Scientist: The target is a protostome sulfhydryl oxidase, possibly just one domain: MFVGTIGITGCPLDKLSLGRATWSLLHTMAAYYPEKPTAQQQKEMAGFIKGLSTFYPCLPCAIDFRKNLVLNPPELGSRHELSGWLCLQHNLVNKKCHKPLFDCSRVLERWRYGWADGSCDLPGMD

The starting nanobody, numbered sequentially rather than by an antibody scheme, is: DVQLVESGGGLVQAGGSLRVSCAASGRTSSVAIMGWFRQAPGKEREFVAAIVVELGSAYYADSVKGRFTISRDSAKNTVYLQMNSLKPEDTAVYYCAAQADTSPYSKGREGKYAYWGQGTQVTVSS

In silico complex, binder last:
């Protein structure tokens, strides 16, 4: 069972909020992907990414993502490869939106371990 | 399934240096973060330093920054805490601890550490 609660007064996510939630899920899944994935694990991840590209409820977004998947197939051979690949895909969007590019060498700090300066380690957050 | 054994504690004069070690054995591939905590008599156990195994990045408590250095020898599954410029307030039992491949991580929160060593005494005389 997934943990976390959604308030009963919540509203449907808009495009930006859905995008943030989707990127957060994808980056987190990539950061916890096996470093030495089995063939079956690679197949399952490929299927998940393909399914996302088919059913994502922003048609222009999904079309663009499917185009990018053809041009830049996912790198499923390790955690580092998948995390880096996903970061590069996210930066394609950042570039189109004229936003700063994220340093993809720091993706595991951002999505798994927290920053080295300890800014993610808040007291009492057990 | 992960065992941690500290060594290297002892008595040292204020201003001196000491290196403590923590050897990990067992299912060490599951270890994501290794850290040091310390407990002085009558005080709560407090965070000292941690190292993220996959990244090699280190995080320190403010009270030891610039004086202590954590490092890791991946070939030996051993973590070191080099303690320089020691003060009487550094007197404590130093515990090695580890977090497994689970989430979320927090480098400084003892409740996230599943595995603990027996501790090694460090005494700093004035």
């Amino acid at each position: 069972m997934f943990v976390g609660t959604i308030g009963i007064t919540g509203c449907p996510l808009d495009k930006l909020s859905l995008g943030r939630a989707t990127w957060s899920l994808l980056h987190t899944m990539a950061a916890y992907y096996p470093e030495k994935p089995t063939a079956q694990q690679q197949k399952e991840m490929a299927g998940f990414i393909k399914g996302l590209s088919t059913f994502y409820p922003c048609l222009p977004c999904a079309i663009d993502f499917r185009k990018n998947l053809v041009l830049n197939p996912p790198e499923l051979g390790s955690r580092h490869e998948l995390s880096g690949w996903l970061c590069l895909q996210h930066n394609l969007v950042n570039k189109k939106c004229h936003k700063p590019l994220f340093d993809c060498s720091r993706v595991l700090e951002r999505w798994r371990y927290g920053w080295a300066d300890g800014s993610c380690d808040l007291p009492g957050m057990d | 399934d992960v065992q941690l054994v500290e060594s290297g504690g002892g008595l040292v004069q204020a201003g001196g240096s000491l290196r403590v070690s923590c050897a990990a054995s067992g299912r060490t591939s599951s270890v994501a973060i290794m850290g040091w905590f310390r407990q002085a008599p009558g005080k709560e156990r407090e965070f000292v330093a941690a190292i993220v195994v996959e990244l090699g990045s280190a995080y320190y408590a403010d009270s030891v920054k610039g004086r202590f250095t954590i490092s890791r020898d991946s070939a030996k599954n051993t973590v070191y805490l080099q303690m320089n410029s020691l003060k009487p307030e550094d007197t404590a039992v130093y515990y090695c601890a580890a977090q497994a491949d689970t989430s979320p991580y927090s480098k400084g929160r003892e409740g996230k550490y599943a595995y603990w060593g027996q501790g090694t005494q460090v005494t700093v005389s004035s």

Where do they meet?

Colleague: The nanobody's CDR2 and CDR3 face the target's helical Tyr32, Arg79, His80, Leu108, Arg112 and Tyr113, and the loop running from Gly114 to Asp126. All structures and binding changes here are computed, with nothing measured. Mutations are in the nanobody, and the residues they contact are the target's. Each mutant is built on and compared with the incumbent, the best design so far.

Scientist: What does Ser103→Ile + Pro104→Thr do? Both CDR3 residues only graze the target's Tyr32.

Colleague: It is predicted to strengthen binding and becomes the incumbent. Ile103's backbone hydrogen-bonds to Tyr32, while Thr104 stays marginal. Removing proline may let the loop settle, though neither mutation is isolated.

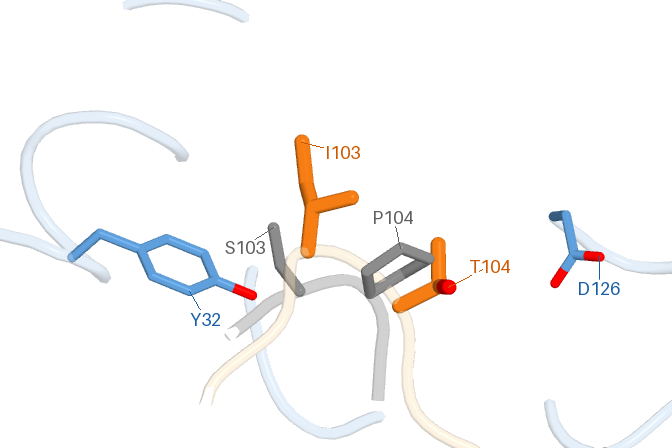
Ser103→Ile + Pro104→Thr near Tyr32 and Asp126, with old side chains gray, new ones orange and target residues blue. Dashes in these pictures mark polar contacts in a single prediction; the text goes by what most predictions agree on, which may be fewer bonds.

Scientist: And Leu55→Phe + Gly108→Lys? In CDR2, Leu55 rests against the target's Leu108 and Tyr113, while CDR3's Gly108 brushes Asp121.

Colleague: This mutant is far less likely to bind, by the model, and has no reliable pose. The rigid ring may fit poorly in leucine's place.

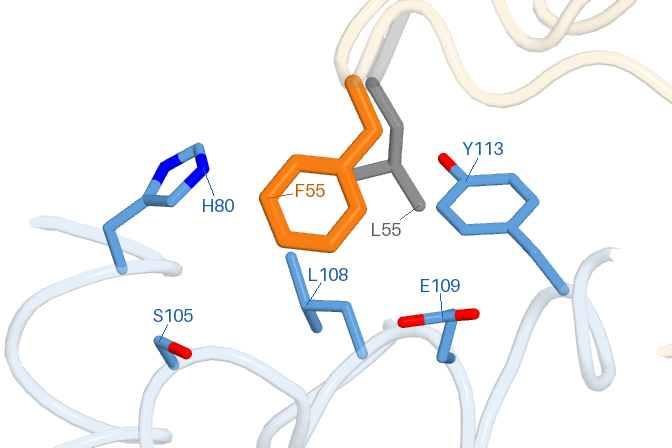
Leu55→Phe beside the target's Leu108 and Tyr113.

Scientist: How about Ala58→Leu + Tyr105→Glu? CDR2's Ala58 skims Ala116, and CDR3's Tyr105 lies against Arg112 and Tyr113.

Colleague: Expect a much weaker binder, with no dependable placement. Glutamate could pair with arginine, but probably cannot replace the ring's broad packing surface.

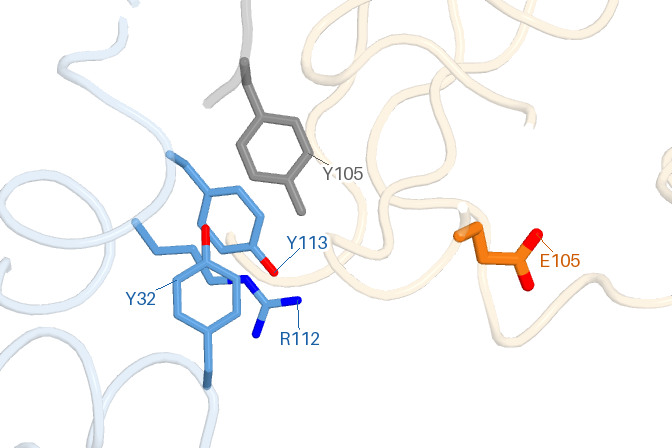
Tyr105→Glu overlaid on the incumbent's pose, near Arg112 and Tyr113.

Scientist: What about Glu54→Leu + Asp101→Thr? CDR2's Glu54 salt-bridges Arg79 and hydrogen-bonds to Tyr113, though it sits near the like-charged Glu35. CDR3's Asp101 salt-bridges Arg112.

Colleague: The pair is predicted to weaken binding sharply, leaving the pose uncertain. Losing two salt bridges plausibly outweighs any relief from repulsion.

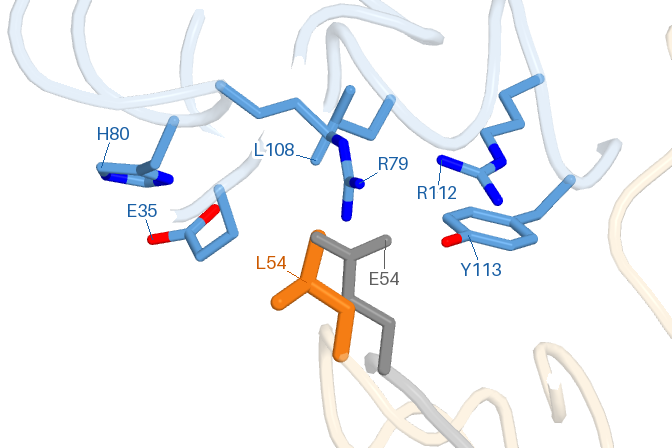
Glu54→Leu among Glu35, Arg79, His80 and Tyr113.

Scientist: And Thr104→Tyr + Gly108→Val, where the old residues just reach Tyr32 and Asp121, respectively?

Colleague: By the model, binding becomes far less likely, with no convincing complex. Such faint contacts don't explain why.

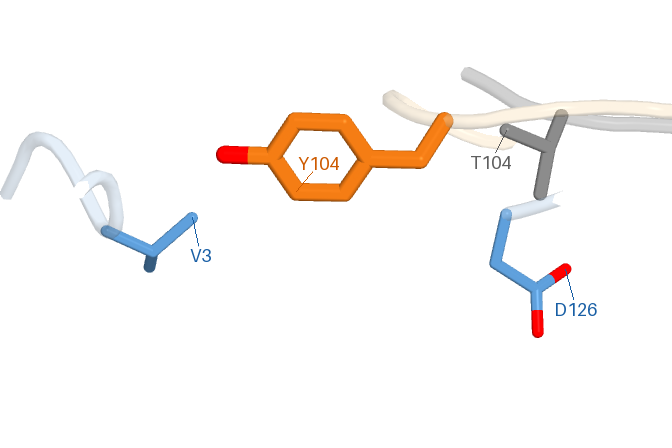
Thr104→Tyr overlaid on the incumbent's pose, near Val3 and Asp126.

Scientist: Consider Val52→Ile + Asp101→Lys. CDR2's Val52 sits against Tyr113, and Asp101 pairs with Arg112.

Colleague: That is expected to be a far weaker binder, without a settled pose. Lysine puts positive charge by the arginine, a likely repulsion, and isoleucine may add crowding.

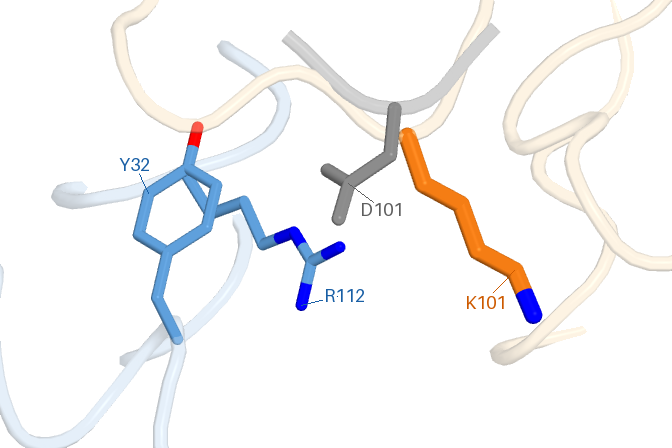
Asp101→Lys near the target's Tyr32 and Arg112.

Scientist: What of Val52→Leu + Arg109→Trp? Val52 contacts Tyr113, and CDR3's Arg109 now skims Leu122 through Met125.

Colleague: Predicted binding weakens greatly, and no pose is trustworthy. Leucine may not fit valine's space, and tryptophan removes a positive charge near an acidic loop.

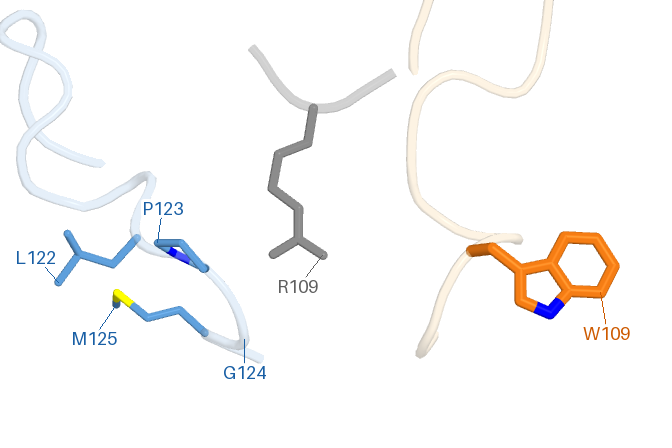
Arg109→Trp overlaid on the incumbent's pose, beside Leu122 through Met125.

Scientist: And Ile103→Val + Tyr105→Leu? Ile103 has its backbone bond to Tyr32, and Tyr105 covers Arg112 and Tyr113.

Colleague: The mutant is expected to be a weaker binder. Val103 touches Tyr32 without the hydrogen bond, and Leu105 keeps Tyr113 but loses Arg112. The smaller side chains seem to cover less of the site.

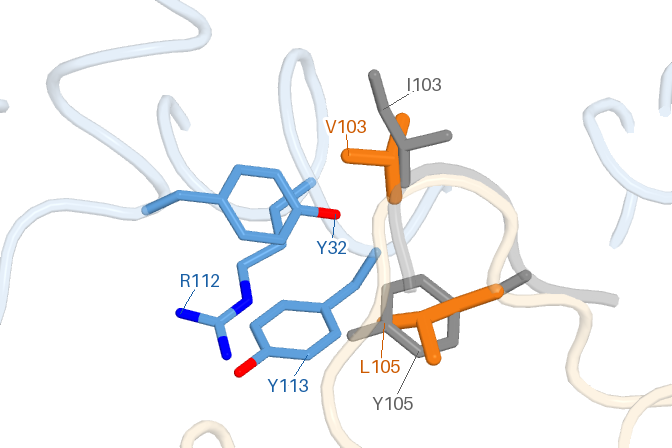
Ile103→Val + Tyr105→Leu near Tyr32, Arg112 and Tyr113.

Scientist: How does Asp101→Ser + Gly108→Arg fare? Asp101 has its salt bridge to Arg112, and Gly108 hardly reaches Asp121.

Colleague: It is more likely to bind, by the model, and becomes the incumbent. Ser101 hydrogen-bonds to Arg112, so that salt bridge is dispensable here. Arg108 salt-bridges Asp121, bonds to its backbone and lies against Pro123. Elsewhere, the nanobody's Tyr59 and Thr104 gain hydrogen bonds, while Ile103 loses its own. Arginine's branched, charged tip may anchor the loop in a way lysine or valine cannot, though those came with different accompanying mutations.

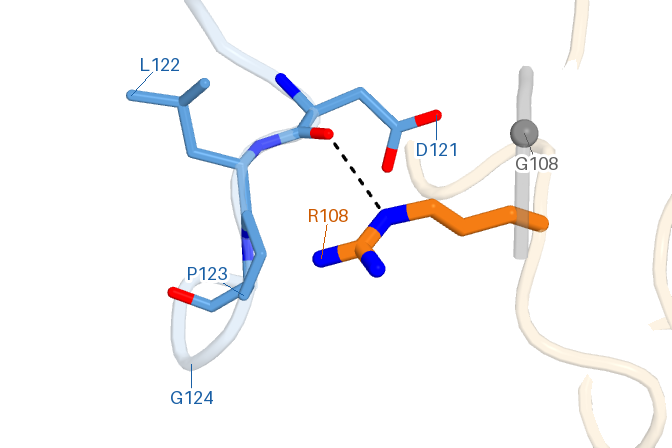
Gly108→Arg beside Asp121 through Gly124.

Scientist: What about Ala32→Trp + Val52→Met? The nanobody's Ala32, in CDR1, grazes Arg112 and Tyr113, and Val52 leans on Tyr113.

Colleague: Together they are predicted to weaken binding severely, with no credible pose. Both add bulk near Tyr113, where room may be scarce.

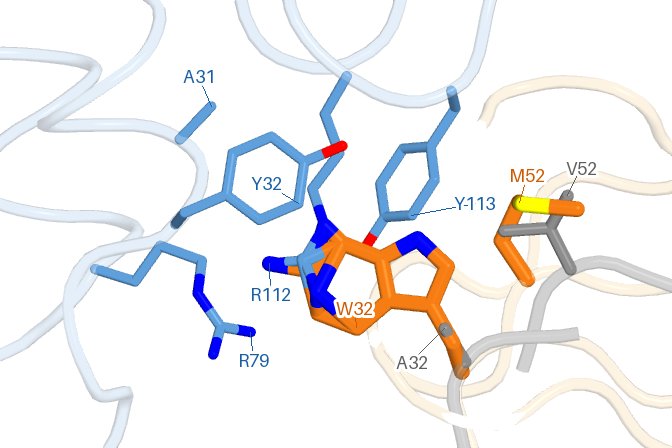
Ala32→Trp + Val52→Met near the target's Tyr32, Arg112 and Tyr113.

Scientist: And Gln99→Arg + Ile103→Leu? CDR3's Gln99 has no lasting target contact, and Ile103 now rests on Tyr32.

Colleague: Binding is much less likely, by the model, and the placement is unresolved. The contacts offer no clear explanation.

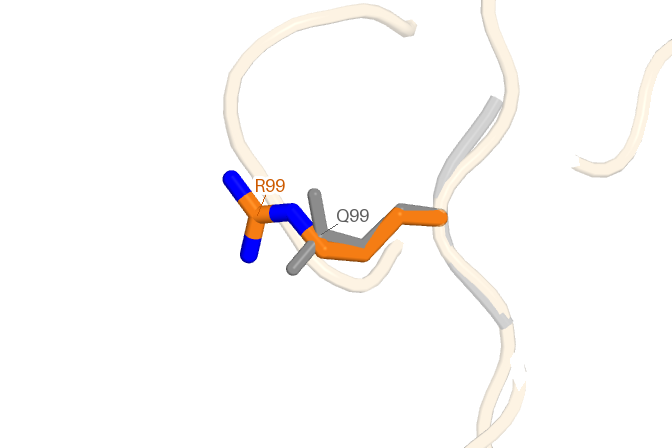
Gln99→Arg overlaid on the incumbent's pose, with no target residue close enough to draw.

Scientist: Take Val52→Trp + Glu54→Ile. Both touch Tyr113, and Glu54 also bonds to Arg79 and His80.

Colleague: A far weaker binder is expected, lacking a reliable pose. Isoleucine cannot make glutamate's polar bonds, and tryptophan probably crowds Tyr113.

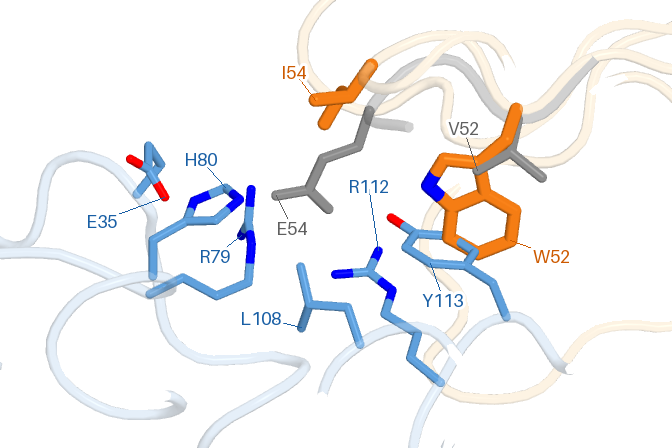
Val52→Trp + Glu54→Ile overlaid on the incumbent's pose, near Arg79, His80 and Tyr113.

Scientist: What happens with Tyr59→Gln + Tyr105→His? CDR2's Tyr59 bonds to Trp115's backbone and covers Ala116 and Gly118. Tyr105 touches Tyr113, Cys120 and Asp126, bonding to that aspartate's backbone.

Colleague: This is predicted to weaken binding. Gln59 keeps only Ala116, and His105 holds no steady contact. The pose shifts, adding contacts with Tyr113 and Leu122 but breaking the bonds to Arg112 and Tyr32. The tyrosines may help hold the nanobody's orientation.

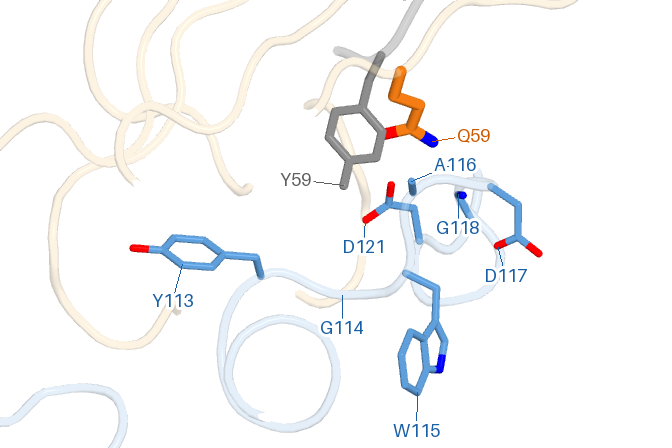
Tyr59→Gln near Trp115, Ala116 and Gly118.

Scientist: And Val52→Tyr + Glu54→Ile, again replacing the valine on Tyr113 and the glutamate bonded to Arg79, His80 and Tyr113?

Colleague: By the model it is far less likely to bind, with no well-defined complex. The same crowding and lost polar bonds could be responsible.

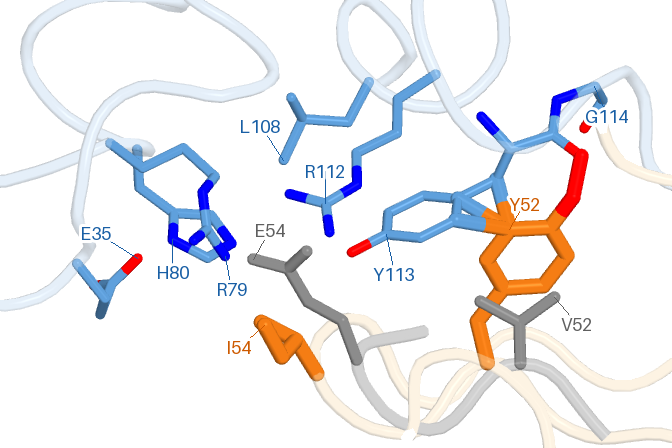
Val52→Tyr + Glu54→Ile near Arg79, His80 and Tyr113.

Scientist: How about Leu55→Trp + Lys112→His? Leu55 contacts the target's Leu108 and Tyr113, and CDR3's Lys112 brushes Asp126.

Colleague: Predicted binding weakens drastically, and the pose is uncertain. Tryptophan may overfill leucine's space, while histidine gives up most of the charge near Asp126.

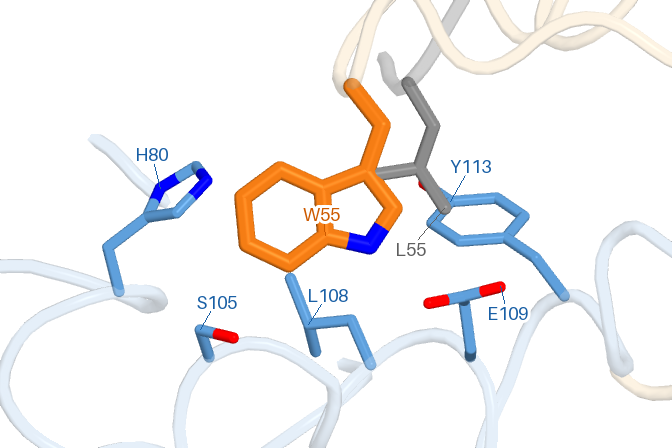
Leu55→Trp beside the target's His80, Leu108 and Tyr113.

Scientist: And Thr102→Ser + Lys107→Phe, both in CDR3? Thr102's backbone bonds to Tyr32. Lys107 bonds to Tyr113's backbone, and meets Asp121 through packing and its own backbone.

Colleague: This is expected to be a stronger binder and becomes the incumbent. Both positions keep their backbone bonds, to Tyr32 and Asp121. Phe107 gives up the Tyr113 bond but spreads over Ala116, Gly118 and Asp121, whose small side chains plausibly leave a flat bed for a ring. The nanobody's Tyr105 regains Arg112, while Tyr59 and Thr104 lose their hydrogen bonds. Either mutation could contribute.

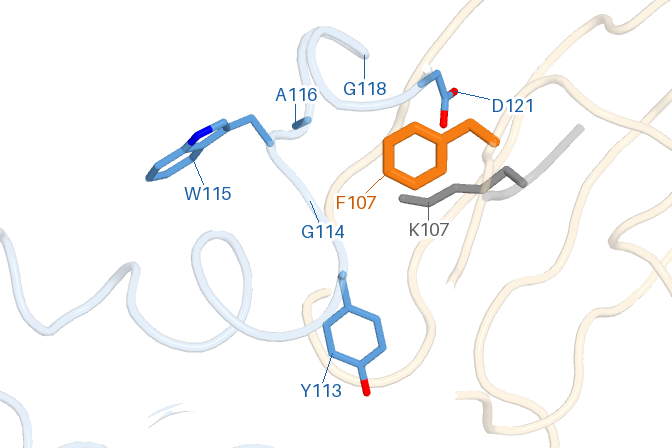
Lys107→Phe near Ala116, Gly118 and Asp121.

Scientist: What about Leu55→Val + Ser102→Phe? Leu55 lies on the target's Leu108 and Tyr113, and Ser102 has the backbone bond to Tyr32.

Colleague: The mutations are predicted to weaken binding greatly, leaving no dependable pose. Valine may fall short of that hydrophobic patch, and phenylalanine may displace the CDR3 backbone.

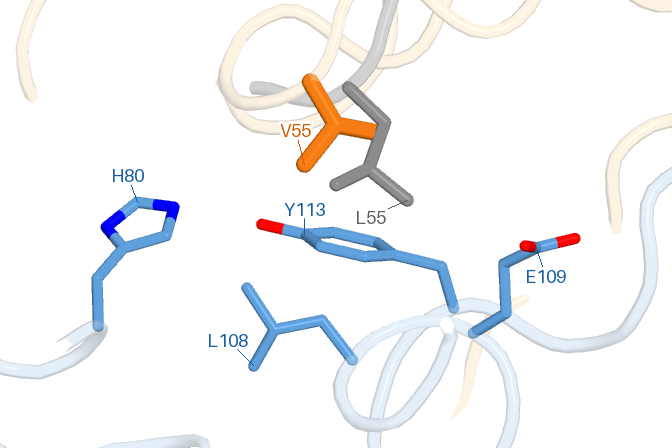
Leu55→Val near the target's Leu108 and Tyr113.

Scientist: Which design is best overall?

Colleague: The incumbent, carrying Asp101→Ser + Thr102→Ser + Ser103→Ile + Pro104→Thr + Lys107→Phe + Gly108→Arg. It is expected to be a much stronger binder than the start, though its modelled interface is only moderately certain. Its sequence is: DVQLVESGGGLVQAGGSLRVSCAASGRTSSVAIMGWFRQAPGKEREFVAAIVVELGSAYYADSVKGRFTISRDSAKNTVYLQMNSLKPEDTAVYYCAAQASSITYSFRREGKYAYWGQGTQVTVSS

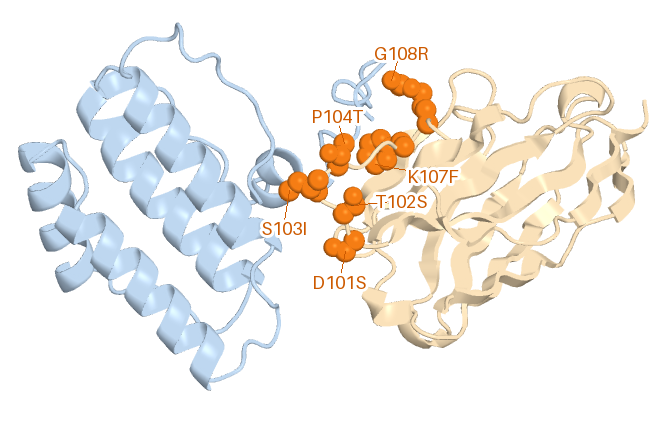
The final complex, with the target pale blue, the nanobody pale orange and changed side chains as orange spheres.

Scientist: So what does this target want?

Colleague: The predictions favor keeping CDR2 intact: compact Val52 and aliphatic Leu55 against Tyr113, acidic Glu54 by Arg79 and His80, and aromatic Tyr59 over Asp117 and Gly118. In CDR3, they favor small polar residues at 101 and 102, facing Arg112 and Tyr32, with Ile103 also on Tyr32. They favor rings at 105, across Arg112 and Tyr113, and at 107, over Ala116 and Gly118. Arginines at 108 and 109 meet the acidic Asp121 and Asp126.

They disfavor enlarging position 52, resizing 55, making 54 hydrophobic, replacing Tyr105 or putting positive charge at 101. Because every mutant changes two residues, these preferences remain inferences.